# Shaping a helical minibinder against a glutaredoxin

A tryptophan on a loop is the most distinctive residue of this site on glutaredoxin from Clostridiales Family XVII. Incertae Sedis. We approach it with a 90-residue minibinder.

Here is the target: MGEVVVATSPWCHTCPATIRQWKDLANQYGFTVREVDVGTLEGRELAVKLYIRSVPSTIINNQVVHVGVIDRQTALDLLKKHGIIAS

And our starting binder: NRPDNMSPAELRRQLLDFLDLVKEARRDMRREARRRGERSEDADDLEEVIEDVRDVIRRVGGDMPALIRRAHRLLMRFYRIIARNARRNQ

Structure prediction before any mutation:
Amino acid sequence: MGEVVVATSPWCHTCPATIRQWKDLANQYGFTVREVDVGTLEGRELAVKLYIRSVPSTIINNQVVHVGVIDRQTALDLLKKHGIIAS
Amino acid sequence: NRPDNMSPAELRRQLLDFLDLVKEARRDMRREARRRGERSEDADDLEEVIEDVRDVIRRVGGDMPALIRRAHRLLMRFYRIIARNARRNQ
């Protein structure tokens, strides 16, 4: 089962909608979404490893694949590109 | 977890946690730079972030939307400094 990780923070006004969109897609297509707060120890380690400089950021297979808010079609294209869902 | 509904007590707690995180990062950067016999410009930049976070903490209870926006900008500045430092050490 595929996983999409979204780096967020509690002070990020655009993060709630971005997370909701990914969770809706995960529900529809059967993959996992994990939210990582960059203010936690795990979040800091992820930001160092992947050079994260802004939130929200979308991570698939330990790689930042998108920075910022994301529309549904772009999210679907990324899911297909990275093999999370079928083309 | 929404910024629009954050209480002053919640913001203060989160800012104190963030302050600790920034201080730990500054300490780590200075330790690493000393091993190379260098001064860390990135750690010096974190000093400014620390002072600005302290200023936001002092103002909690005032204009909460503005303070949360300021906290967000400080968090983004922190991440830019972290990423820059990581690239220099990779």

The structures and binding effects we discuss are all computed estimates, which experiments would have to confirm.

At the start, the binder's opening loop and helices 1 and 3 surround that tryptophan, target W11. Helix 1 continues toward target R44, while helix 3 runs along the target loop from Y51 to V55. We compare each mutant with the reference, the best design so far, from which it is made. Swaps always refer to binder residues.

## 1. R2N, L21W, I82Q

With R2N, L21W and I82Q, predicted binding is improved. On helix 1, the larger W21 keeps leucine's contacts with target G39 and R44 and also reaches V38, although binder E24 loses its salt bridge to R44. Position 2 still grazes target P16, and position 82 still rests on target V48. The added surface may help, but no swap is tested alone. This mutant becomes the reference.

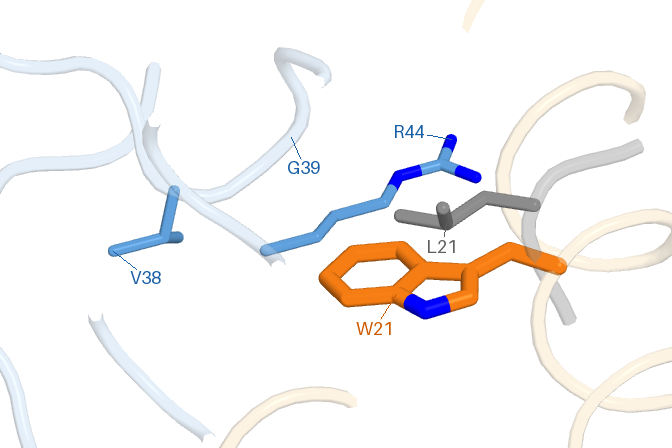
L21W beside target V38, G39 and R44, with the old side chain gray, the new one orange and target residues blue. Here and below, any dashes link polar atoms that lie close in one sampled model; a bond that most other predictions lack is treated as absent in the text.

## 2. F18V, W21Y, A71T

Combining F18V, W21Y and A71T gives a far poorer predicted binder. It cannot be placed reliably on the target, so we have only the old contacts to consult. Binder F18 and A71 both lie against target W11. Shrinking one and adding a polar branch to the other plausibly spoils that pocket, though W21Y may contribute.

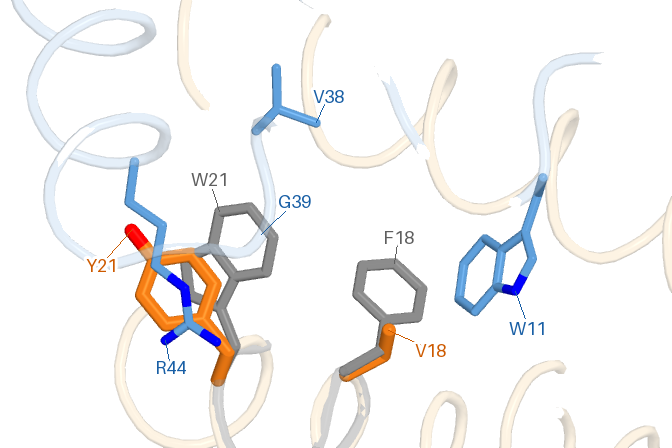
W21Y and F18V, overlaid on the reference pose, with target W11, V38, G39 and R44.

## 3. Y79W

The single swap Y79W leaves predicted binding essentially unchanged. On helix 3, tyrosine hydrogen-bonds to the backbone of target V38 and lies against V38, A47, I52 and R53. Tryptophan gives up the bond but extends to target S54 and V55, perhaps an even trade. The reference stays.

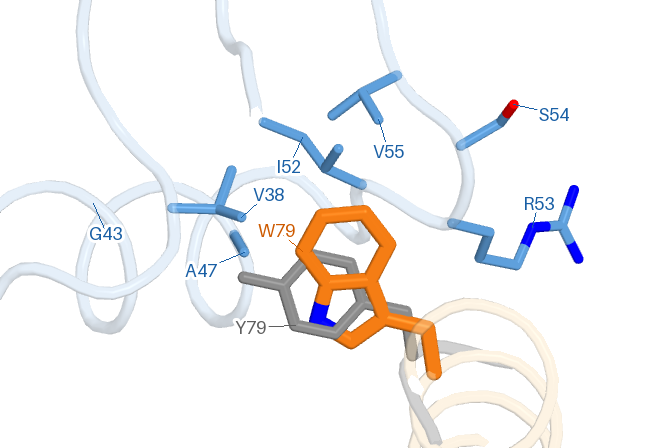
Y79W among target V38, A47 and I52 through V55.

## 4. P3T, Q14L, A86V

The mutant carrying P3T, Q14L and A86V ranks far lower, and its position on the target is uncertain. In the reference, binder P3 covers target W11, C12 and H13, binder Q14 hydrogen-bonds to W11, and binder A86 meets target Y51. Losing proline's rigidity could loosen the opening loop, but we cannot separate the swaps.

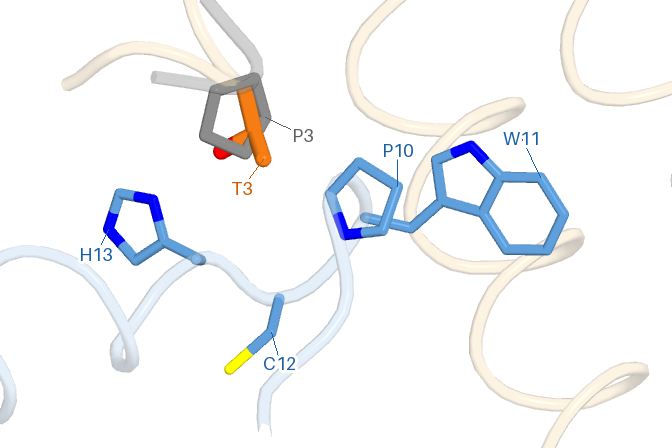
P3T next to target P10, W11, C12 and H13.

## 5. P3Y, L15W, W21E

After P3Y, L15W and W21E, predicted binding is sharply reduced. No dependable complex emerges. Binder P3 and L15 both border target W11, where bulky rings may not fit. Meanwhile, glutamate puts a charge where binder W21 covers target V38 and G39. Either crowding or lost nonpolar contact could be responsible.

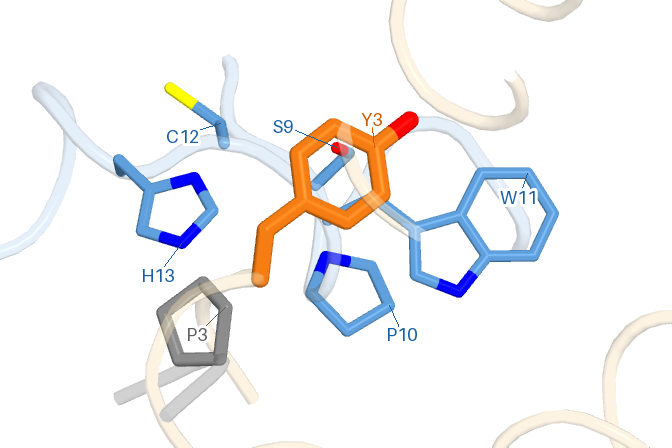
P3Y, overlaid on the reference pose, with target S9 through H13.

## 6. H72N, M76Q, Q90L

With H72N, M76Q and Q90L, the modelled interface deteriorates greatly. Position 72 keeps target W11 but loses C12, and position 76 keeps target S54 but loses V55. At the binder's tail, leucine cannot make glutamine's side-chain hydrogen bond to target Y51. These losses along helix 3 and beyond probably add up, despite new contacts elsewhere.

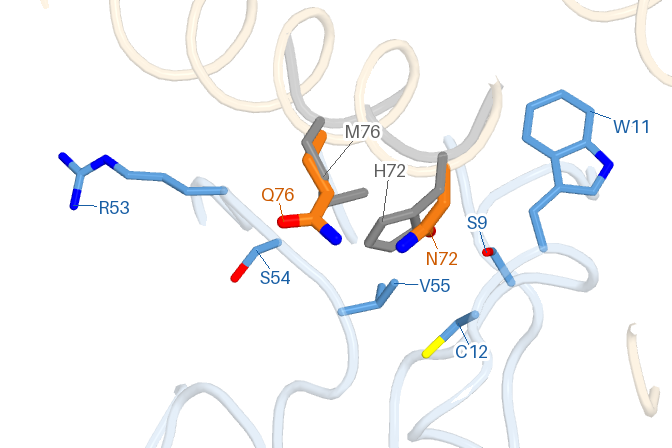
H72N and M76Q facing target W11, C12, S54 and V55.

## 7. A71D, L75V, M76L

Next come A71D, L75V and M76L, and the mutant ranks much lower, with no trustworthy placement. Binder A71 and L75 form part of the wall around target W11. Burying an aspartate is generally costly, and valine has less reach than leucine, so damage to that wall is a reasonable guess.

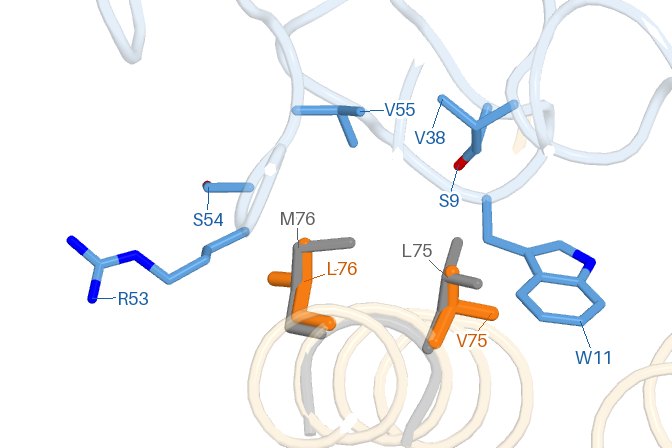
M76L and L75V, overlaid on the reference pose, with target W11, V38, S54 and V55.

## 8. R80D

On its own, R80D reduces predicted binding. You might expect an acid to suit nearby target R53, but both side chains only brush it, and no salt bridge forms. Farther away, binder W21 loses contact with target G39. The contacts do not really explain this result.

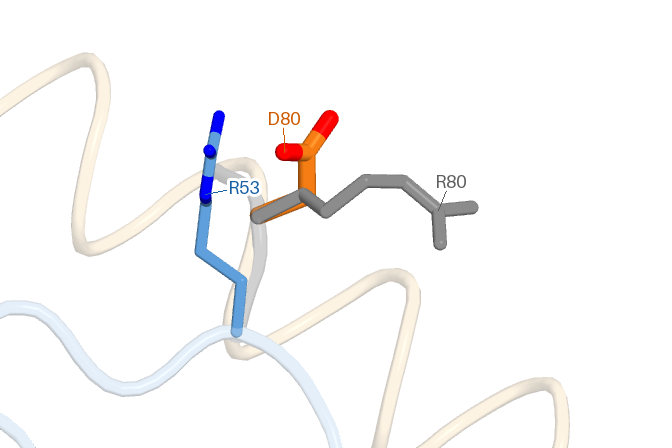
R80D alongside target R53.

## 9. Q14R, W21L, M76L

With Q14R, W21L and M76L, the modelled interface improves. Position 14 trades its hydrogen bond to target W11 for a salt bridge with target D37. The leucines at 21 and 76 give up target V38 and V55, respectively. However, binder L75 now reaches V38, and target R44 gains a salt bridge from binder D28 and a hydrogen bond from binder Q82. The benefit may lie in this collective adjustment. We carry all three swaps forward.

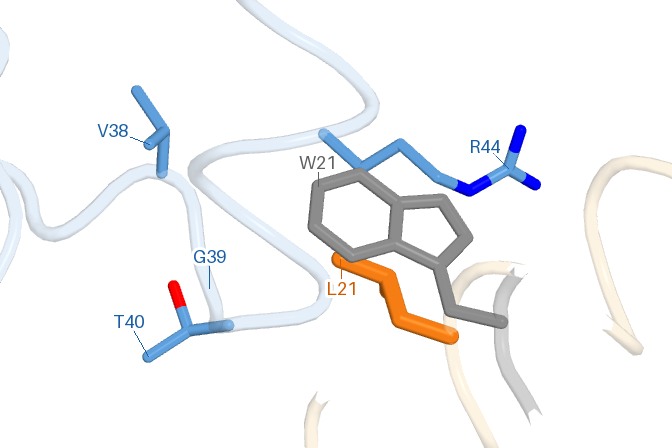
W21L near target V38, G39, T40 and R44.

## 10. Y79L

Y79L makes a better predicted binder and becomes the reference. Leucine gives up the hydrogen bond to target V38 and the contact with A47, yet still fits against V38 and R53 and adds S54. Binder R80 also gains a hydrogen bond to the backbone of target R53. A compact nonpolar side chain may let helix 3 settle against this loop more comfortably than either aromatic ring does.

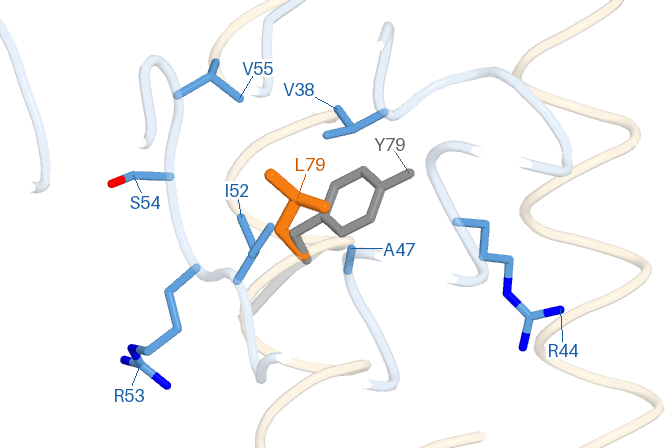
Y79L amid target V38, A47, R53 and S54.

## 11. D4L, A71G, F78L

Predicted binding is reduced by D4L, A71G and F78L together. Leucine at 4 loses the hydrogen bond to target H13, glycine at 71 scarcely reaches target W11, and position 78 loses its faint touch on target R44. Binder P3 also lets go of target W11 and C12, suggesting a looser enclosure around the tryptophan.

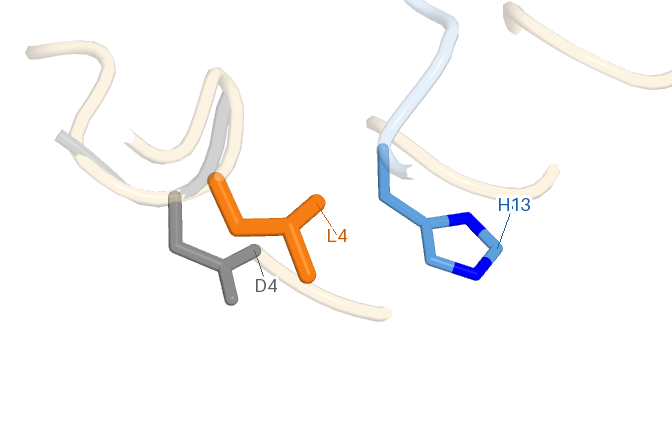
D4L beside target H13.

## 12. E24F

With E24F, the mutant ranks about level with the reference. On helix 1, glutamate only skims target L41 and R44, whereas phenylalanine rests against L41. That nonpolar pairing seems to add little, perhaps because it is peripheral, so we keep glutamate.

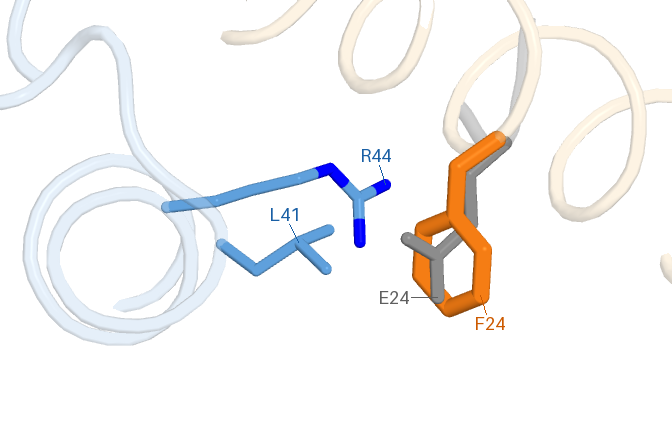
E24F facing target L41 and R44.

## 13. N2T, L11F, R87F

Swapping in N2T, L11F and R87F leaves predicted binding much the same. Position 2 loses only glancing contacts. Binder F11 takes over leucine's contact with target W11, and binder F87 lies on target Y51 as arginine does. Both positions appear to have room for a ring, but the reference is retained.

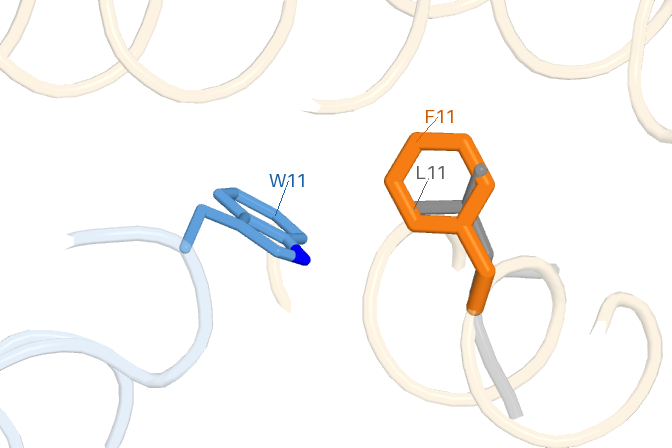
Binder swap L11F against target W11.

## 14. F18Y, E24V, A25T

F18Y, E24V and A25T produce no clear change in rank and are set aside. Tyrosine preserves an aromatic face against target W11, which may explain its tolerance, while position 24 stays marginal. Binder T25 gains a hydrogen bond to target R44 as binder Q82 loses its own, so the arginine essentially changes partners.

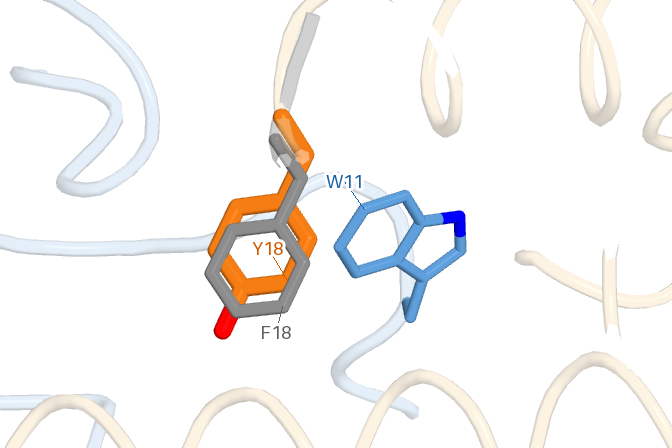
F18Y next to target W11.

## 15. L11K, F78Q, L79M

The combination L11K, F78Q and L79M is a much poorer predicted binder. Methionine reaches further, adding target I52 and V55, while binder Q78 makes no lasting contact. Lysine still touches target W11 but brings a charge to its nonpolar surroundings. Binder F18 loses W11 and binder L21 loses target R44, so disruption along helix 1 may outweigh methionine's reach.

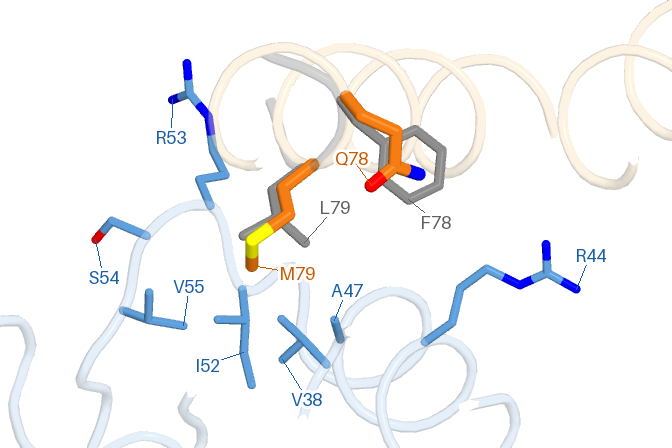
L79M and F78Q with target V38, R44 and I52 through V55.

## 16. L15G, L21G, A83R

Under L15G, L21G and A83R, the modelled interface deteriorates severely. The glycines remove most of the local packing on target W11, G39 and R44, and may destabilize helix 1. Arginine at 83 leaves target Y51 and sits near R53, another positive charge. The whole binder shifts, and its P3 loses target W11 through H13.

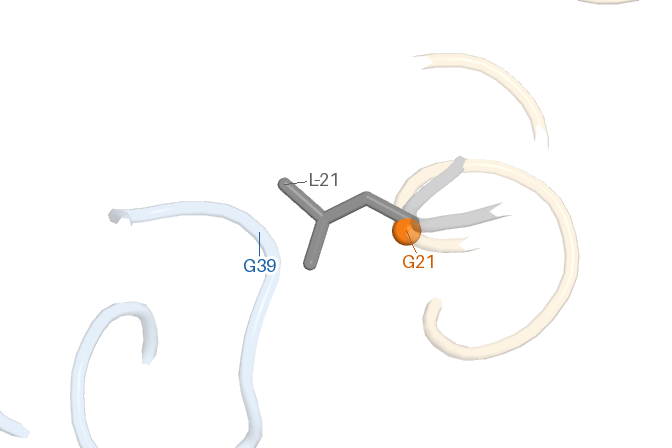
L21G near target G39, with the earlier binder overlaid on the mutant's pose.

## 17. R14E

Reversing a charge with R14E leaves predicted binding about unchanged. The salt bridge to target D37 gives way to neighboring negative charges, yet glutamate still lies against target P10 and W11. We can infer that the bridge contributes little overall. The reference keeps arginine.

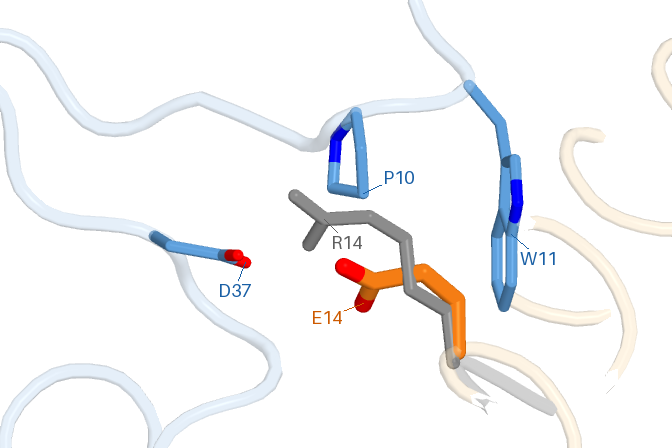
R14E with target P10, W11 and D37.

## 18. R14Q, L21W, L76Q

The mutant with R14Q, L21W and L76Q roughly ties the reference. Binder Q14 hydrogen-bonds to target W11, binder W21 reaches target V38, and binder Q76 bonds to the backbone of target V55. Against that, the salt bridges to target D37 and R44 disappear, as does binder R80's bond to target R53. Gains and losses seem to cancel, and nothing is carried forward.

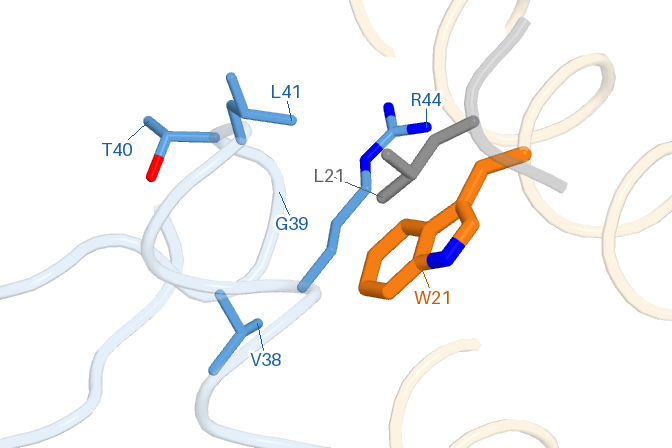
L21W beside target V38, G39, L41 and R44.

## 19. F18E, D28S, A83L

With F18E, D28S and A83L, predicted binding is greatly reduced. Glutamate replaces aromatic packing on target W11 with a hydrogen bond, probably a poor exchange, and serine loses the salt bridge to target R44. The bulkier L83 keeps target Y51 and adds V48, but binder L76 and L79 both lose target S54, which could reflect crowding.

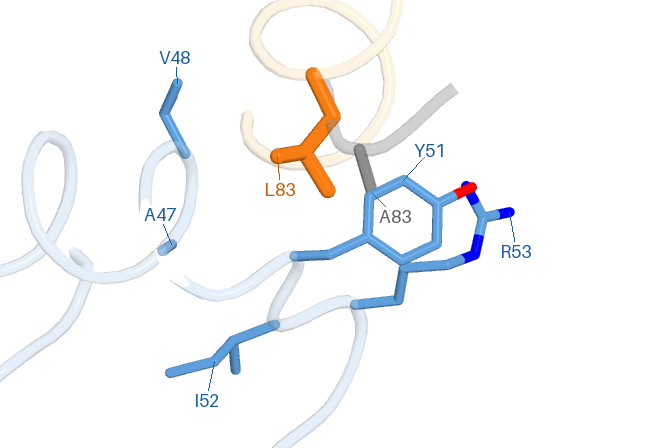
A83L among target A47, V48, Y51, I52 and R53.

## What this target wants

The best design is mutant 10, a far better predicted binder than the start, differing from it by R2N, Q14R, M76L, Y79L and I82Q.

Its sequence is: NNPDNMSPAELRRRLLDFLDLVKEARRDMRREARRRGERSEDADDLEEVIEDVRDVIRRVGGDMPALIRRAHRLLLRFLRIQARNARRNQ

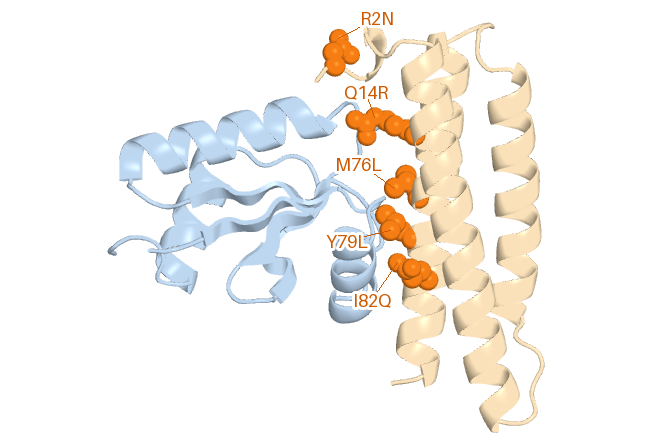
The final complex, with the target pale blue, the binder pale orange and side chains that differ from the start as orange spheres.

The predictions favor a snug, largely nonpolar pocket around target W11. Binder P3 and M6 contribute from the loop, L11, L15 and an aromatic residue at 18 from helix 1, and I68, a small A71, H72 and L75 from helix 3. Beside the pocket, binder D4 hydrogen-bonds to target H13.

Further along, they favor leucine at 79 against target V38, R53 and S54, the only gain we can assign to a single swap. Target R44 is met by a hydrophobic residue at binder position 21, with polar partners D28 and Q82. Target Y51 lies against binder A83, A86 and R87 and bonds to Q90. Binder position 14 accepts either charge, and position 24 accepts an acid or a ring.

The predictions disfavor aspartate at 80. They also disfavor mutants that put charges at 11, 18 or 71, cut contact residues down to glycine, replace P3 or enlarge A83, although those warnings come from combined swaps. Here, preserving close packing appears to be a better guide than adding a hydrogen bond or salt bridge.